The starting design is a 120-residue nanobody that sits against a helix and a neighbouring loop in the calponin-homology (CH) domain of Drosophila melanogaster Protein sickie. None of these binders has been made or assayed; all structures and outcomes are computed.

Target sequence: RDYAEIYTDWANYYLERAKSKRKVTDLSADCRDGLLLAEVIEAVTSFKVPDLVKKPKNQQQMFDNVNSCLHVLRSQSVGGLENITTNDICAGRLKAVLALFFALSRFKQ

Starting design: QGQLVESGGGLVQPGGSLRLSCADAGDISNYLYMAWYRQAPGKERELVARIFSDGTTSYADFVKGRFTISRDNAKSTLYLQMNSLKPEDTAMYYCARIVVLDAGPVKYYWGQGTRVTVSA

Numbering is sequential along each chain, with no antibody scheme. At the target's loop, binder Y33, Y37, R50 and Y108 hydrogen-bond to D51, while binder L32, Y33 and V106 rest against P50. Along the target's helix, binder F52 and D54 meet H71, and the CDR3 backbone hydrogen-bonds to Q76. Each variant is built from and compared with the parent sequence, the best design so far.

Variant 1 is D54H, in CDR2, where the aspartate lies against target H71 and hydrogen-bonds to it. The D54H variant shows greatly reduced predicted binding and is dropped. It has no reliable pose. Histidine is bulkier and lacks the negative charge, so it probably makes a poorer partner for target H71.

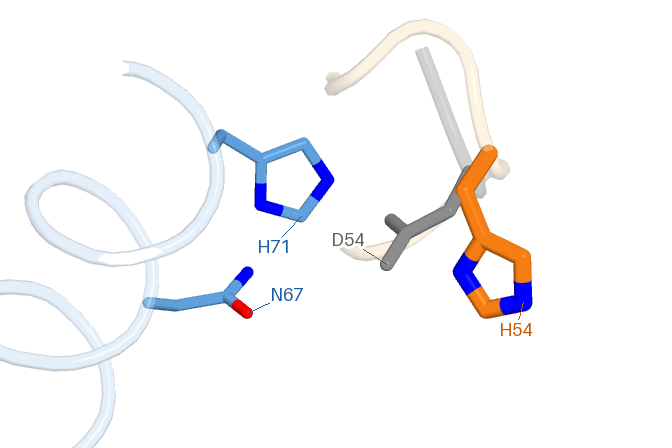
D54H laid onto the parent's pose, with the old side chain gray, the new one orange and target N67 and H71 blue. Only one of the repeated predictions is pictured each time, with dashes for its possible hydrogen bonds; some don't hold up in repeat predictions, and the text doesn't count them.

Variant 2 combines F52Y in CDR2 with V100I and A103S in CDR3. F52 contacts target S68 and H71, V100 contacts target V72 and Q76, and the V100 and A103 backbones hydrogen-bond to that glutamine. After these edits, predicted affinity is much higher, and this becomes the parent sequence. Y52 stays on target H71, joined by binder T56. I100 keeps the valine's packing, S103 grazes target S46, and both backbone bonds disappear. Binder R50 also loses a hydrogen bond to target S68, and binder D61 a salt bridge to target K57. These contacts neither explain the gain nor single out an edit.

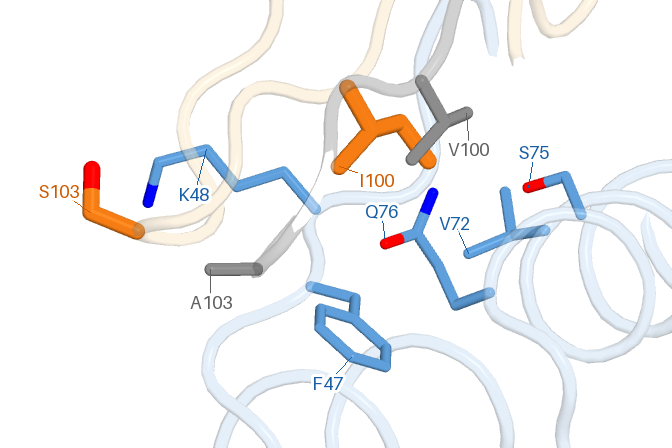
V100I and A103S with target F47, K48, V72, S75 and Q76.

Variant 3 carries Y52F plus I98V and D102R in CDR3. Y52 rests on target H71, I98 grazes target P50, and D102 has no steady partner. Note re these edits: they weaken predicted affinity, so the parent stays. F52 reaches target S68 as well as H71, where binder D54 replaces T56 in the packing. V98 and R102 only brush target P50 and Q76, respectively. The lost hydroxyl may matter, but it is not isolated here.

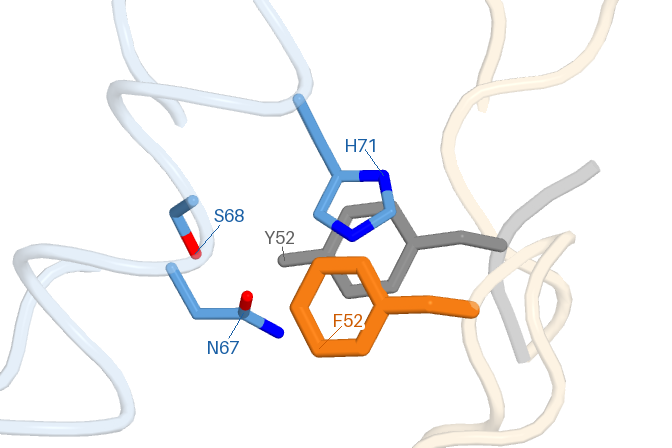
Y52F with target N67, S68 and H71.

Variant 4 pairs Y52L with I98V, changing the ring on target H71 and the light contact with target P50. This variant shows sharply reduced predicted binding and is set aside. Its placement is uncertain. Leucine may be a poor substitute for a flat ring against histidine, though the second edit clouds that reading.

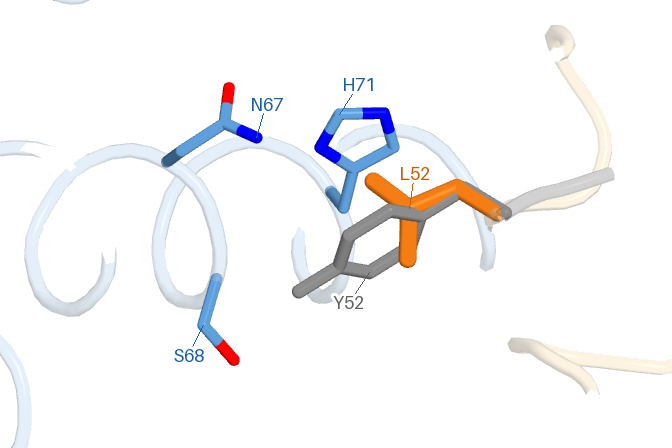
Y52L laid onto the parent's pose, with target N67, S68 and H71.

Variant 5 is Y52F alone, removing just the hydroxyl from the ring on target H71. After Y52F, predicted affinity is much lower, and tyrosine stays. Binder F52 and R50 regain contact with target S68, and binder S58 with target D64, while T56 loses its packing against target H71. The hydroxyl appears to matter, and probably contributes in variant 2, although the contacts do not show why.

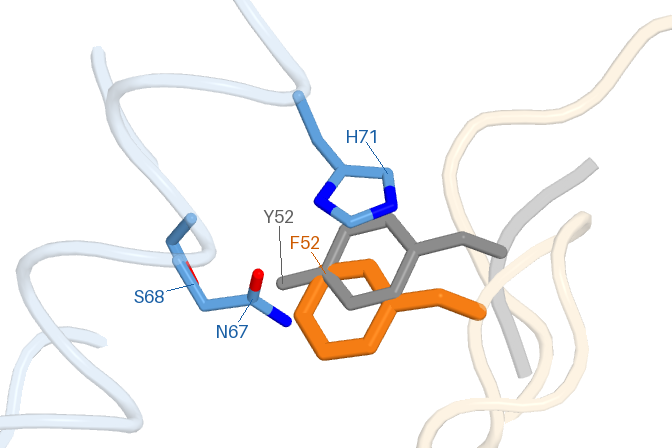
Y52F beside target N67, S68 and H71.

Variant 6 is R50I, in CDR2, where arginine hydrogen-bonds to the backbone of target D51. Note re R50I: it severely weakens predicted affinity and is not kept. No dependable pose emerges. A short hydrocarbon side chain cannot supply that bond, which may explain the loss.

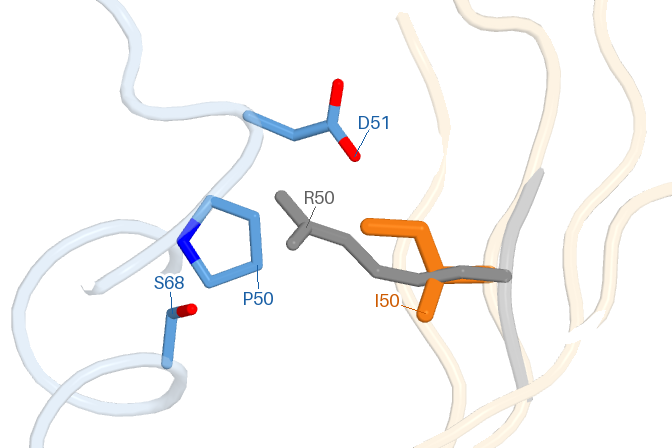
R50I laid onto the parent's pose, with target P50, D51 and S68.

Variant 7 combines Y33L in CDR1 with G104F in CDR3. Y33 lies against target P50 and D51 and hydrogen-bonds to the latter; G104 bonds backbone to backbone with target K48. The variant shows far weaker predicted binding, leaving the parent unchanged. Its pose is unresolved. Leucine lacks the hydroxyl, and phenylalanine may disturb a loop shape that glycine allows; either could be responsible.

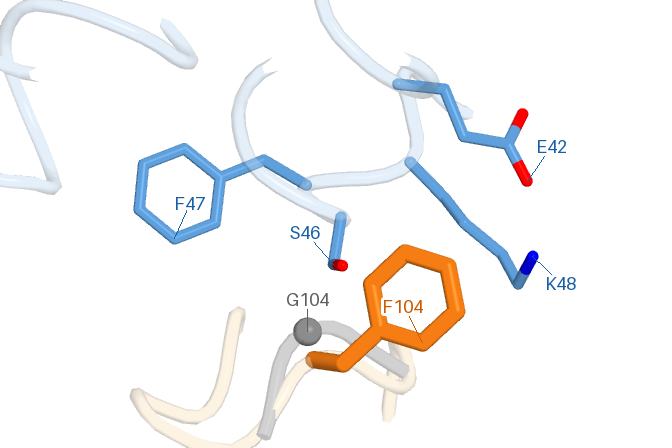
G104F laid onto the parent's pose, with target E42, S46, F47 and K48.

Variant 8 carries I100V and D102R. I100 contacts target V72 and Q76, while D102 makes no lasting contact. After these edits, predicted affinity is higher, and both enter the parent sequence. V100 keeps the packing and recovers its backbone bond to target Q76. R102 brushes target F47 and Q76, and binder T56 eases off target H71. The smaller valine may let the backbone settle closer, but the charge reversal could also contribute.

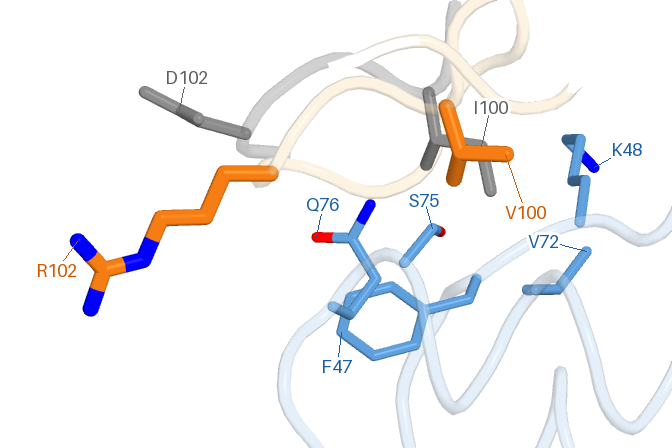
I100V and D102R with target F47, K48, V72, S75 and Q76.

Variant 9 pairs L32Y in CDR1 with G104L. L32 nestles among target P50, H71 and V72, and G104 bonds to the backbone of target K48. Note re this pair: it greatly weakens predicted affinity and is discarded. The complex cannot be modelled with confidence. Tyrosine may be too large for the space between loop and helix, or leucine may strain CDR3.

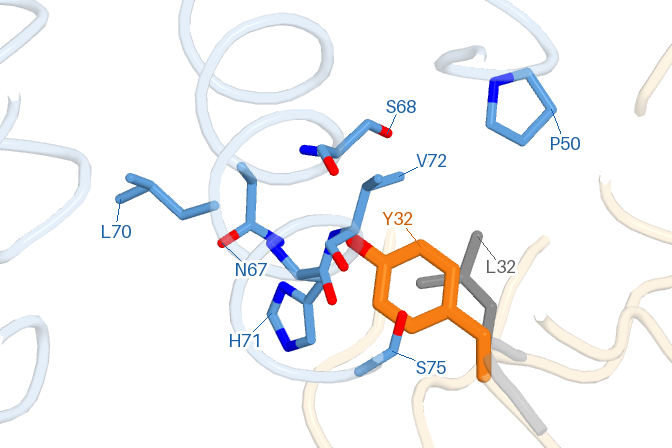
L32Y laid onto the parent's pose, with target residues including P50, H71 and V72.

Variant 10 is R102L, replacing an arginine that only skims target F47 and Q76. The R102L variant shows much poorer predicted binding, so arginine stays. L102 finds no steady partner. Such light contacts do not explain so large a change; longer-range electrostatics or the cost of an exposed hydrophobic group might.

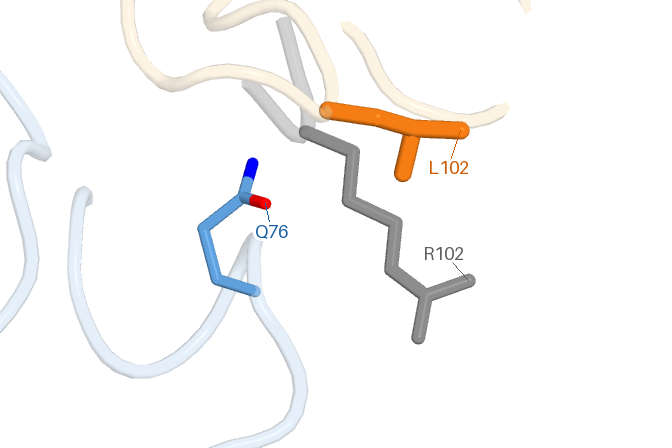
R102L with target Q76.

Variant 11 is V106W, in CDR3, where valine sits against target K48 and P50. After V106W, predicted affinity is far lower, and the parent stands. Yet W106 keeps both contacts, adds target V49 and hydrogen-bonds to the target K48 backbone, while binder L101 gains a backbone bond to target Q76. The added contacts do not account for the outcome; fitting the bulky ring may carry a cost.

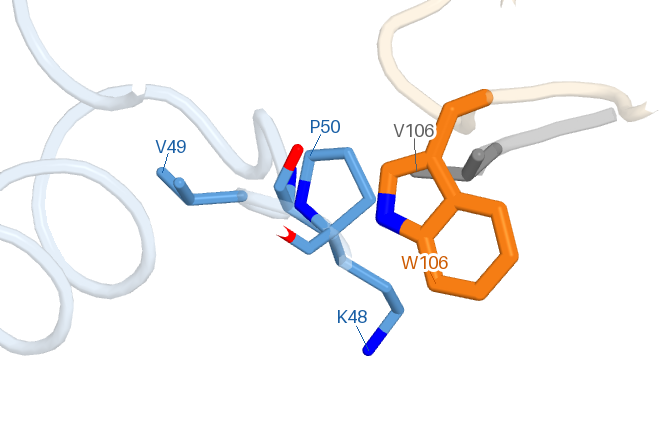
V106W with target K48, V49 and P50.

Variant 12 combines T56L and S58T in CDR2 with V100P. T56 grazes target N67 and H71, S58 grazes target D64, and V100 contacts target V72 and Q76, with a backbone bond to the latter. Note re these edits: they strongly weaken predicted affinity and are dropped. There is no trustworthy pose. Proline is a plausible cause, since it stiffens the backbone and removes its amide hydrogen.

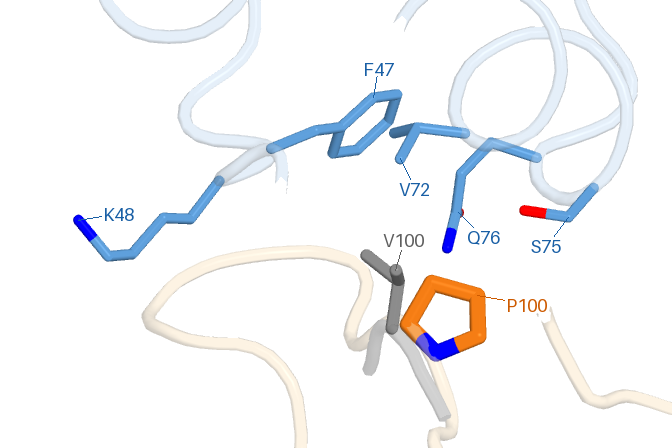
V100P with target F47, K48, V72, S75 and Q76.

Variant 13 carries S58T and V100P, at the same contacts, with Y108K in CDR3, where tyrosine hydrogen-bonds to target D51. This variant shows greatly reduced predicted binding and is not kept. Its placement is again uncertain. Lysine could in principle pair with aspartate, but the two edits shared with variant 12 obscure its own effect.

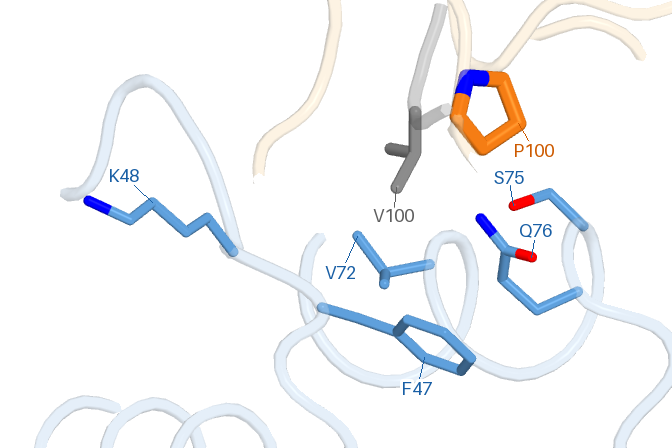
V100P beside target F47, K48, V72, S75 and Q76.

Variant 14 combines Y33K, D54I and G104S. The old residues hydrogen-bond to target D51, H71 and K48, respectively, and Y33 also covers target P50. After these edits, predicted affinity is much lower, and the parent stays. No reliable pose is found. Disturbing polar anchors on the loop and helix together probably costs too much.

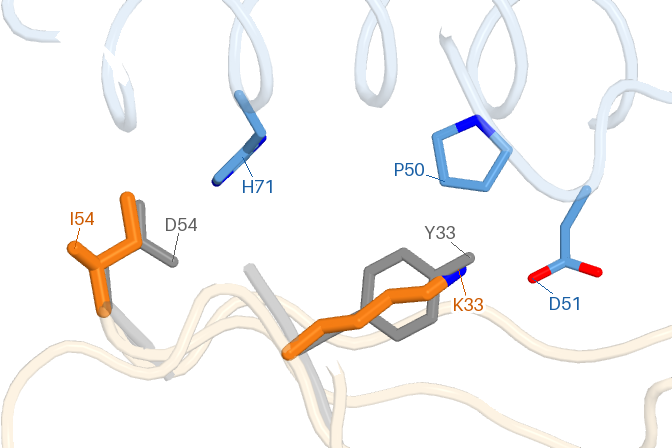
Y33K and D54I laid onto the parent's pose, with target P50, D51 and H71.

Variant 15 makes I98F, R102T and G104H, all in CDR3. I98 lightly touches target P50, R102 skims target F47 and Q76, and G104 bonds to target K48. Note re this set: it sharply weakens predicted affinity and is set aside. The pose is unresolved. Added bulk at 98 or 104, or loss of the arginine, could each be the cause.

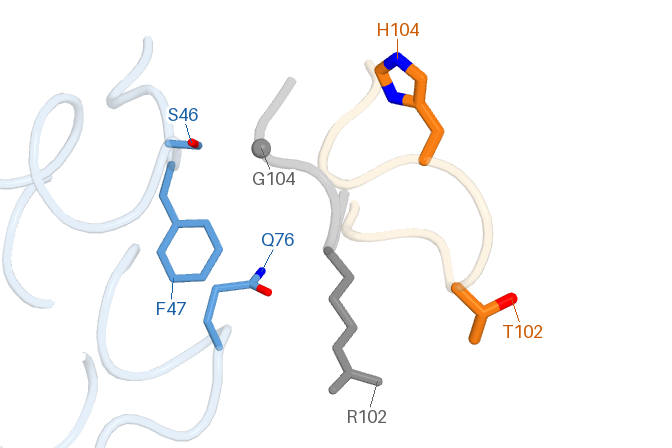
G104H and R102T laid onto the parent's pose, with target S46, F47 and Q76.

Variant 16 carries L32N, Y52E and T56N. L32 contacts target P50, H71 and V72; Y52 rests on target H71 and, in this parent, hydrogen-bonds to target S68; T56 grazes target N67 and H71. The variant shows far weaker predicted binding and is discarded. It cannot be placed with confidence. The polar replacements likely strip the hydrophobic and aromatic cover from target H71.

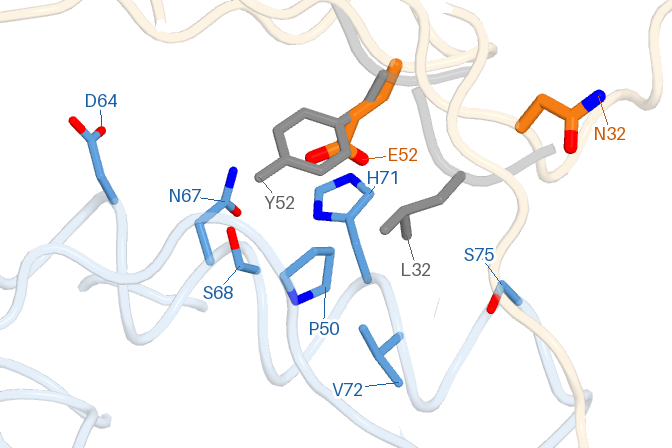
Y52E and L32N laid onto the parent's pose, with target residues including P50, S68, H71 and V72.

Variant 17 is I98V alone, trimming a side chain that just reaches target P50. After I98V, predicted affinity is higher, and the edit is kept. V98 now sits snugly against that proline, perhaps because the shorter side chain fits more easily. This suggests that the losses in variants 3 and 4 come from position 52, although their parent differs.

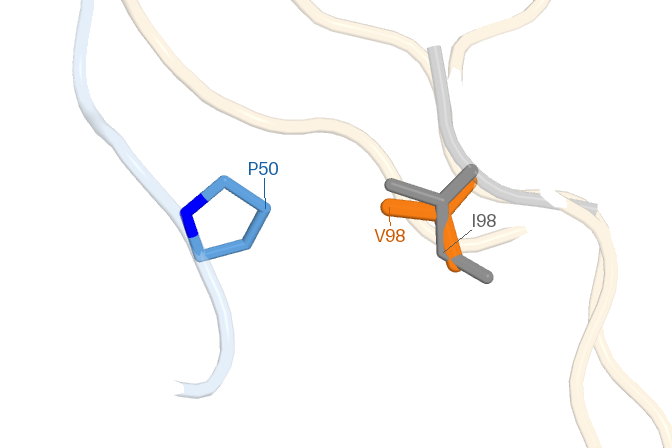
I98V with target P50.

Variant 17 is the best design overall, differing from the start by F52Y, I98V, D102R and A103S. Its predicted binding is far better than the start's, and its interface is modelled with confidence.

Final design: QGQLVESGGGLVQPGGSLRLSCADAGDISNYLYMAWYRQAPGKERELVARIYSDGTTSYADFVKGRFTISRDNAKSTLYLQMNSLKPEDTAMYYCARVVVLRSGPVKYYWGQGTRVTVSA

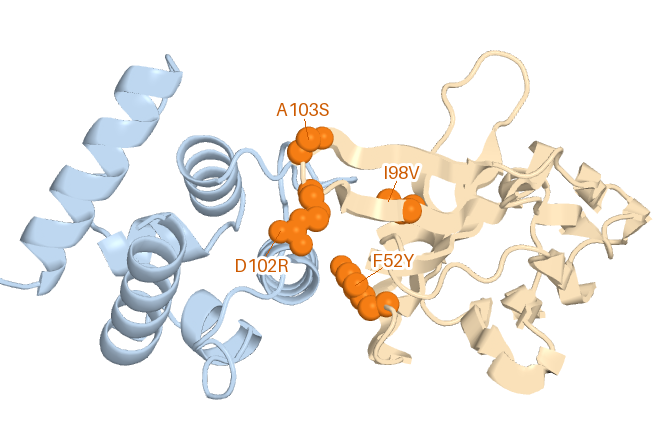
The whole final complex, with the target pale blue, the binder pale orange and side chains that differ from the start as orange spheres.

The predictions favor a binder that holds both the target's loop and its helix. At the loop, binder Y33, Y37 and Y108 hydrogen-bond to target D51, compact hydrophobic residues (binder L32, V98 and V106) surround target P50, and binder G104 pairs with the backbone of target K48. At the helix, target H71 is best served by tyrosine at binder position 52 and aspartate at 54, while valine at 100 meets target V72 and offers its backbone to Q76. Arginine is favored over the hydrophobic replacements tried at binder positions 50 and 102, though neither makes a firm contact in the final model.

The single edits to avoid are Y52F, D54H, R50I, R102L and V106W, the last despite its extra contacts. Proline at 100 and replacements of L32, Y33 or G104 also look unfavorable, but that evidence comes only from combined edits.